# Shaping a minibinder against a Microbacterium SIP domain-containing protein

The site on this SIP domain-containing protein from Microbacterium poses a mixed chemical problem. Aromatic and aliphatic side chains lie beside arginines, proline-rich loops and exposed backbone, so a binder must cover a greasy surface while accommodating polar groups around it.

Target sequence: MSAERHPVRPHFLLVGDSTDLPAIRRMLERLPVAAYGQVFVEIASRVQIQRFEVPEGVSLTWLLRDGVGDGAARRMAPRGECVVRAVHAWFDEWMFEGGQQAPRVVWIGCSASPRVSRLHRELRARFPLLGGDDRHAPVRGA

Starting minibinder, 74 residues: PRILQRIRLRLPDGTTWTVDLQEADDPSYGRVRVGPEDADDDDAEIVTLPRPAAPQLAYQLALGLLSAEARREA

Structure prediction before any mutation:
Amino acid sequence: MSAERHPVRPHFLLVGDSTDLPAIRRMLERLPVAAYGQVFVEIASRVQIQRFEVPEGVSLTWLLRDGVGDGAARRMAPRGECVVRAVHAWFDEWMFEGGQQAPRVVWIGCSASPRVSRLHRELRARFPLLGGDDRHAPVRGA
Amino acid sequence: PRILQRIRLRLPDGTTWTVDLQEADDPSYGRVRVGPEDADDDDAEIVTLPRPAAPQLAYQLALGLLSAEARREA
């Protein structure tokens, strides 16, 4: 296979919590074979880790809320905190205004978290193309 | 319009929607169509935007539809 047969690869970020896994699975099943990027799933502890297939170019990282803090009393990160940190890190590395090498495609779940919802709104203001919002969804299916 | 990329989405009601990245008449632009697979363009959402941004928009819209699908089924 020659290099000329490789299309431009979309670069994906999919983040959510365990309730988003069905949606994330469907997204991964519909991505083109050339897609690459990262999936982050926030869970409370390692007992929630499950087998989850991802395409060859995609990595999955489980974000453990119980891995924060130390001492006698374990502290759990608030819901969505791990997501916010992962998204910031990814955006700092890959997302810049005016970037144009690969299509950078981002989906942010974890919608029950006010902090994630606020982050999502702030990012949409800076990067309008991230707004696949309600205006484009099917009226009766939204 | 010529379709460069099609993402097909099967909804629970049995209808098929597509998100299509299409060629625009002006090569500086791209065209993204979202709607039922067999619908006329009047029944679909059409967005025309600068060519480099069109692939990102197409995928963003497809992911939005897929997530809305998953929420309804959950």

All structures and binding effects here are computed predictions, not laboratory measurements. The starting binder meets the target mainly through its helix, with further contacts from a strand and a loop. Every mutation is in the binder, and each variant is built from and compared with the current lead, initially the starting design.

1. S67A removes the hydroxyl from a helix serine that rests against target W107. Predicted affinity increases, and this variant becomes the current lead. Alanine keeps the same contact, probably offering the indole ring a better partner because no polar group has to shed water.

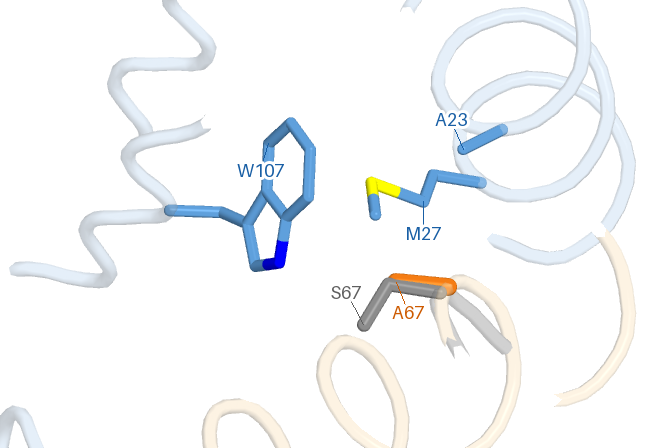
S67A near target A23, M27 and W107, with the old side chain gray, the new one orange and target residues blue. Here and below, any dashes link polar atoms that lie close in one sampled model; only those that persist from model to model count as bonds in the text.

2. Q60S shortens a helix glutamine that touches target V105 and L130 and hydrogen-bonds to the backbone of V106 and L130. Predicted binding is essentially unchanged, so Q60 stays. Serine bonds to the target L129 backbone in a shifted pose, where gains at target R30 and R140 may offset lost packing.

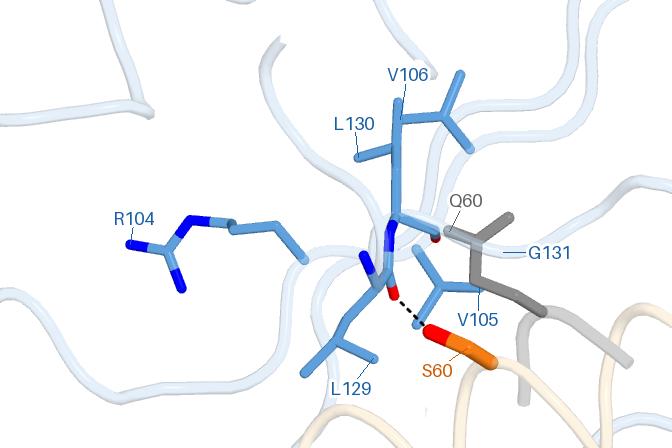
Q60S beside target V105, V106, L129 and L130.

3. L63E puts a carboxylate where a helix leucine nestles against target M27, V105 and W107. The predicted effect is strongly negative, and leucine is retained. No reliable bound arrangement emerges, plausibly because burying a charge in this nonpolar patch is costly.

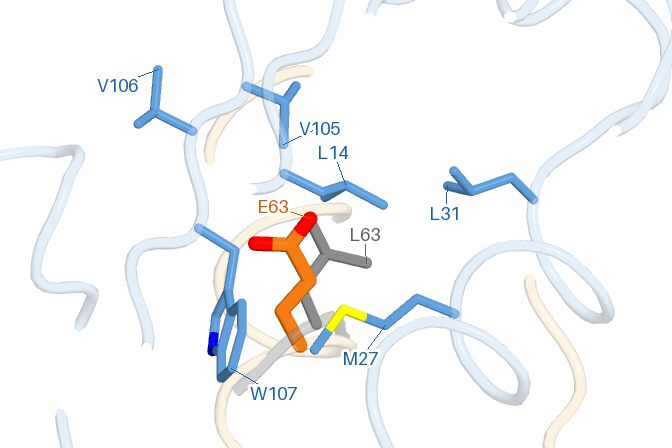
L63E laid onto the earlier design's pose, among target M27, V105 and W107.

4. L63A trims that same leucine, the partner of target M27, V105 and W107, to a methyl group. This is predicted to impair binding severely and is not kept. The pose is again uncertain. Together, the two substitutions suggest that the patch needs nonpolar bulk, which neither replacement supplies.

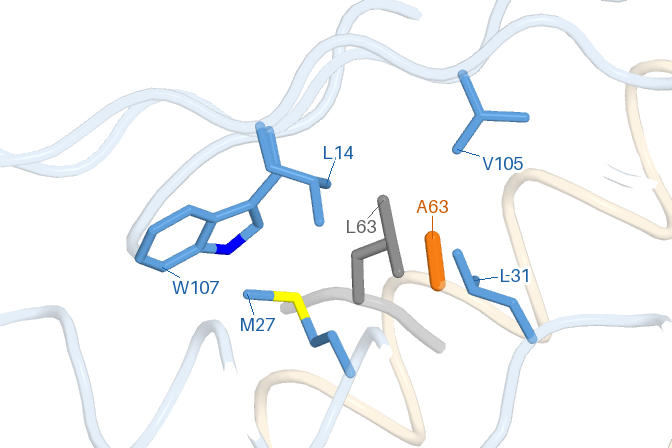
L63A with target L14, M27, V105 and W107.

5. L61M gives a more flexible side chain to a helix position lying against target G132 and D133. The variant is about level by the score, leaving the current lead in place. Methionine only grazes target H136 and P138, and the binder shifts, trading contacts elsewhere with no apparent net benefit.

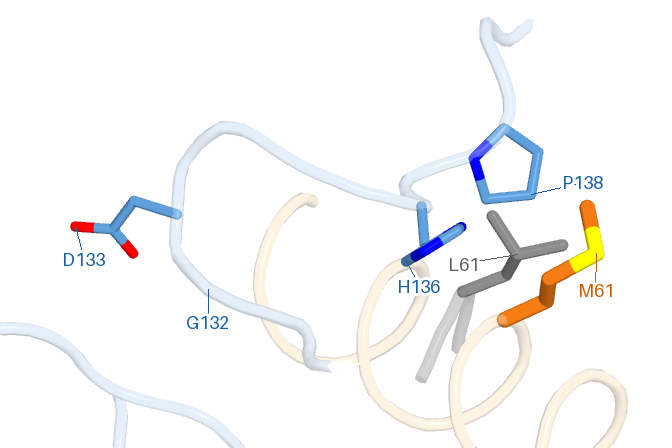
L61M near target G132, D133, H136 and P138.

6. V47F enlarges a strand valine that contacts target H136. The predicted effect is neutral, and valine remains. Phenylalanine merely brushes target R135, so the ring seems to find little surface to cover.

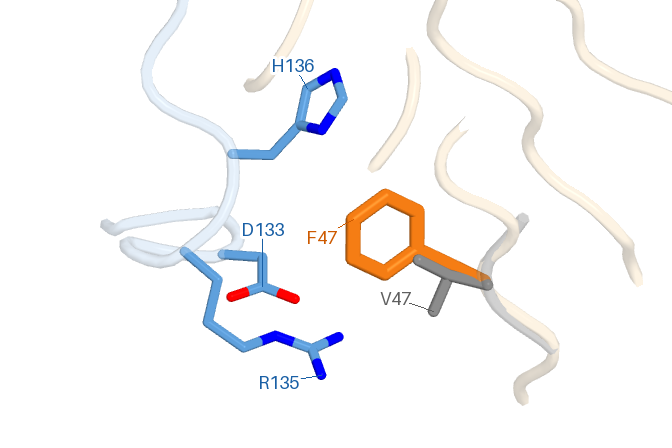
V47F beside target D133, R135 and H136.

7. Q5T/A70L alters a strand glutamine that skims target P7 and P32 and a helix alanine seated against target P22, A23 and R26. Predicted affinity decreases, and neither mutation is adopted. In a shifted pose, threonine has no lasting contact, while leucine keeps target A23 and R26 but loses P22. Leucine may be too bulky here, though either mutation could be responsible.

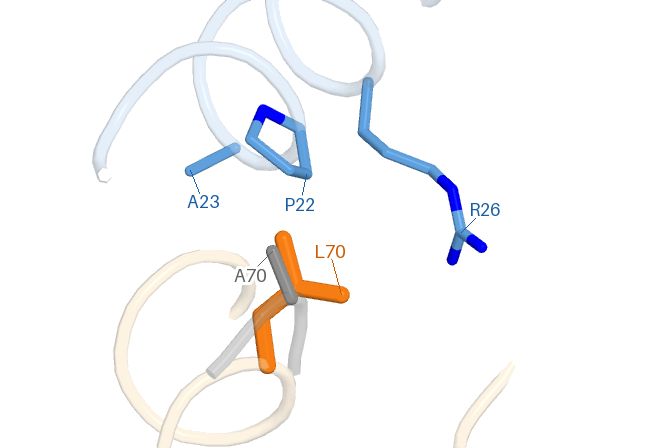
A70L facing target P22, A23 and R26.

8. Q60R introduces a long, positive side chain where glutamine meets target V105, V106 and L130. It is predicted to destabilize the complex greatly and is set aside. The binder cannot be placed with confidence. Since serine is tolerated, arginine's charge or size is a likelier cause than the loss of glutamine itself.

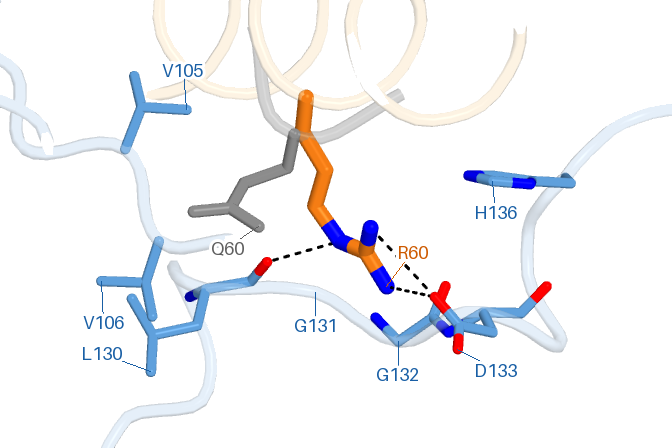
Q60R among target V105, V106, L130 and D133.

9. L66Y replaces a helix leucine lying against target M27 and R30 with an aromatic residue. The variant is inferior by the score, so L66 stays. Tyrosine keeps both partners and adds target R26; the contacts alone do not explain the decline.

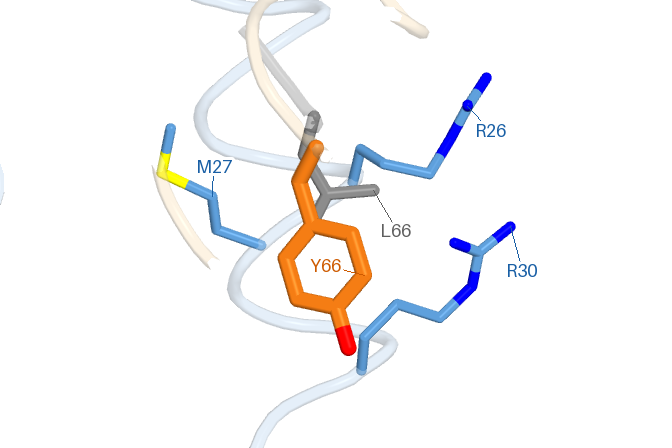
L66Y against target R26, M27 and R30.

10. V34S changes a strand valine that has no persistent contact with the target. The predicted effect is negative, and the current lead stands. Serine does not engage the target either. The cost may lie within the binder's fold, since valine generally suits a β-strand better than serine.

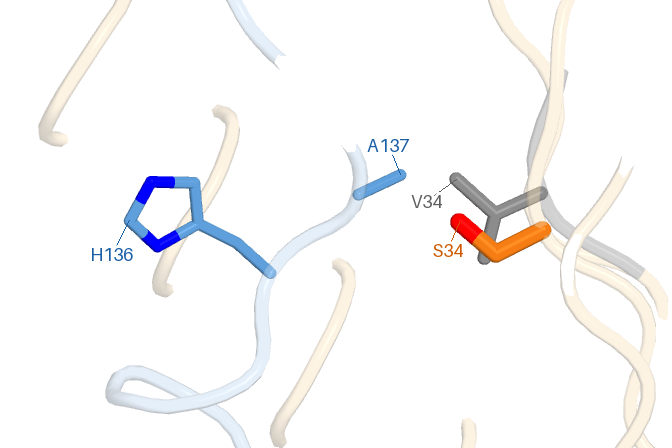
V34S shown with target H136 and A137.

11. E73K reverses the charge of a helix glutamate that forms a salt bridge with target R26. The mutation is predicted to impair binding and is dropped. Lysine sits close to the same arginine, presumably turning attraction into repulsion.

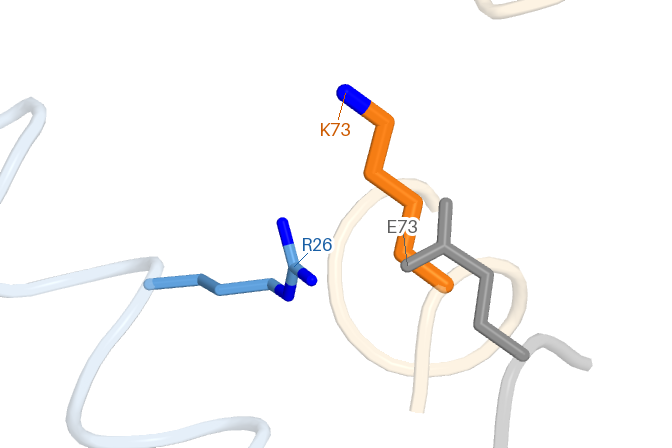
E73K next to target R26.

12. Q60D places a short acid where glutamine contacts target V105 and bonds to the backbone of V106 and L130. Predicted affinity decreases sharply, so glutamine is kept. No dependable pose results. Unlike glutamine and serine, charged aspartate cannot donate a side-chain hydrogen bond, and like arginine it is expensive to bury. This position appears to prefer neutral polar groups.

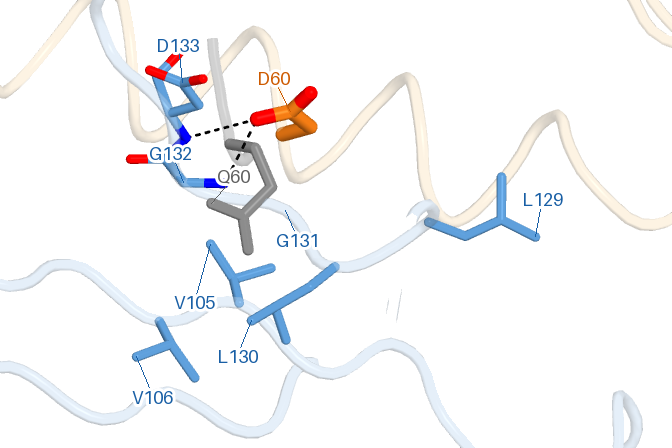
Q60D among target V105, V106, L129 and L130.

13. Y59W expands a helix aromatic that contacts target P10, L31, P32 and V105. It is predicted to stabilize the complex and joins S67A in the current lead. Tryptophan exchanges target L31 for P103 and hydrogen-bonds to the target V8 backbone. The pose shifts, bringing binder L11 and D13 to target R140 and binder P12 to target R30. The broad indole and its hydrogen bond probably help, although the repositioning may also contribute.

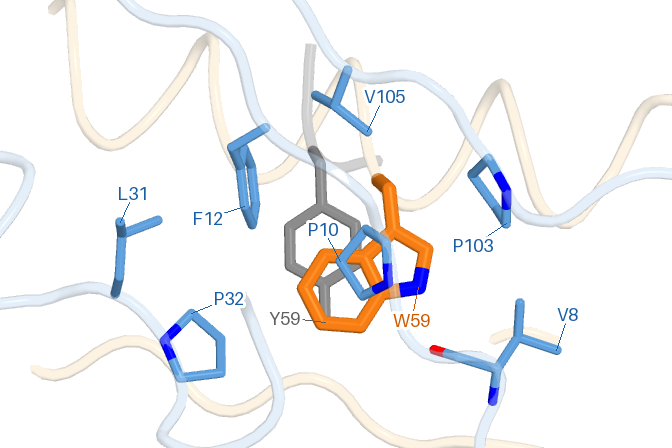
Y59W surrounded by target V8, P10, P32, P103 and V105.

14. P55E/Q56Y changes two helix neighbors: a proline that grazes target P103, and a glutamine that touches target L129 and bonds to the R104 backbone. By the score the pair is inferior, and it is not carried forward. Glutamate meets target V8, while tyrosine covers target R104, V105 and L129 and bonds to the L129 backbone. The shifted binder loses the contacts of its L11 and D13 with target R140, perhaps outweighing the gains.

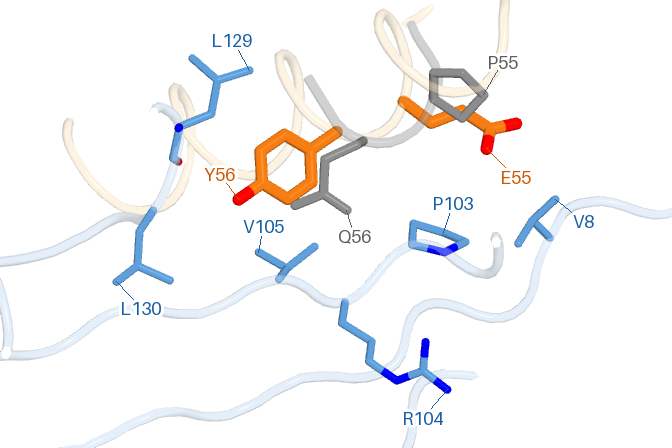
P55E/Q56Y near target V8, P103, R104 and L129.

15. L11V/E73D shortens both a strand leucine touching target R140 and the glutamate now salt-bridged to target R26 and R30. The predicted effect is strongly negative, so both original residues stay. Valine disengages, and aspartate still touches target R26 but forms neither salt bridge. Binder D13 and W17 also lose target R140. Reduced reach is a plausible cause, but the two effects cannot be separated.

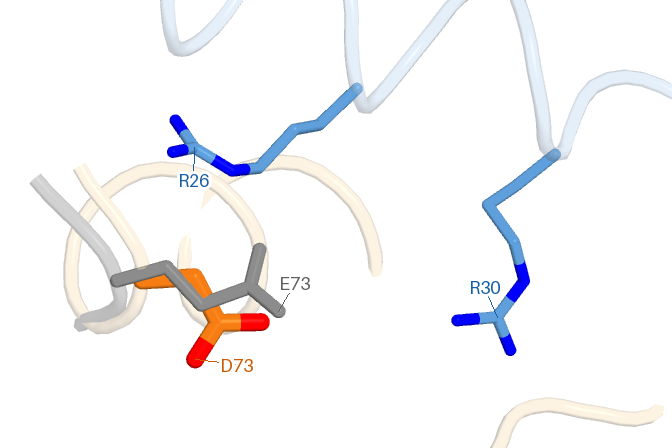
E73D beside target R26 and R30.

16. T15E adds an acid at a strand position in faint contact with target R140. Predicted affinity holds roughly steady, and the current lead is unchanged. Glutamate forms a salt bridge with that arginine, but the attraction may only repay the cost of ordering and partly dehydrating both side chains.

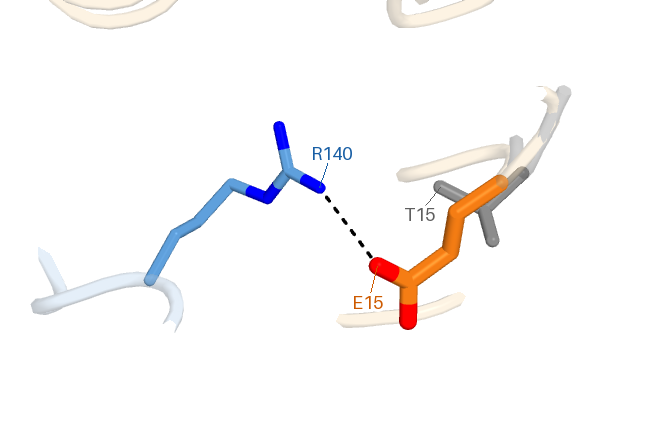
T15E next to target R140.

17. Q5E/G64P changes a strand glutamine that now touches target P7 and bonds to the V8 backbone, along with a helix glycine that skims target A137. The pair is predicted to improve binding, and both mutations enter the current lead. Glutamate only brushes target P32, as proline does target W107. The pose shifts: binder R8, R51 and P55 gain contacts with target R30, H6 and V8, respectively, while binder L11, P12 and D13 lose theirs. Proline can bend a helix, so the benefit may come from reseating the binder, but neither mutation can be credited alone.

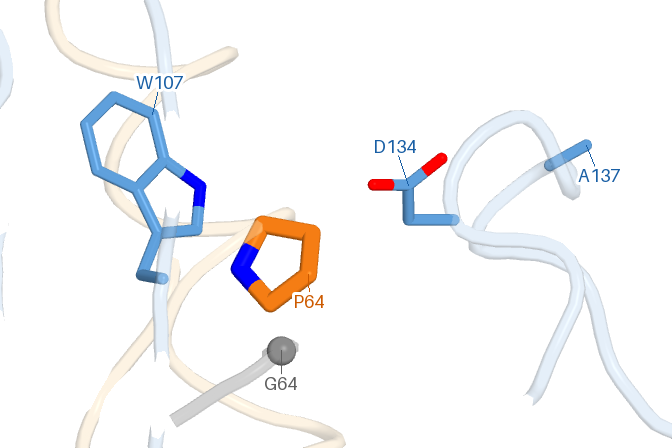
G64P near target W107, D134 and A137.

The best design overall carries Q5E/Y59W/G64P/S67A. It is far superior to the starting design by the score, and its interface is predicted with confidence.

Final sequence: PRILERIRLRLPDGTTWTVDLQEADDPSYGRVRVGPEDADDDDAEIVTLPRPAAPQLAWQLALPLLAAEARREA

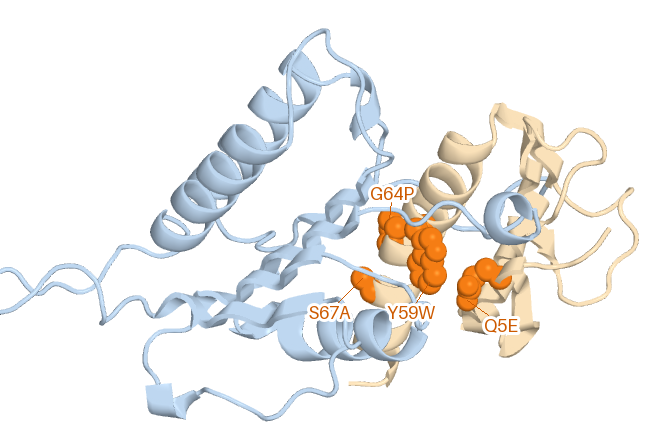
The final complex, with the target pale blue, the binder pale orange and the side chains of Q5E/Y59W/G64P/S67A as orange spheres.

For this target, the predictions favor a helix with a nonpolar face and an acidic flank. Binder W59 supplies a large aromatic surface for target F12, L31, P32 and V105. Binder L63 provides aliphatic bulk against target F12, M27 and W107, while binder L66 lies along target R26, M27 and R30. Small nonpolar residues complete the face, with binder A67 on target W107 and binder A70 on target P22 and R26. On the flank, binder E69 pairs with target R26 and R30, and binder E73 with target R26. Binder Q56 bonds to the target R104 backbone, and binder E5 and P64 are supported only as a pair.

The predictions argue against shrinking or charging binder position 63, placing either charge at 60, or using tyrosine at 66, lysine at 73 or serine at 34. They also caution against pursuing contacts for their own sake, since an added contact or salt bridge need not raise predicted affinity.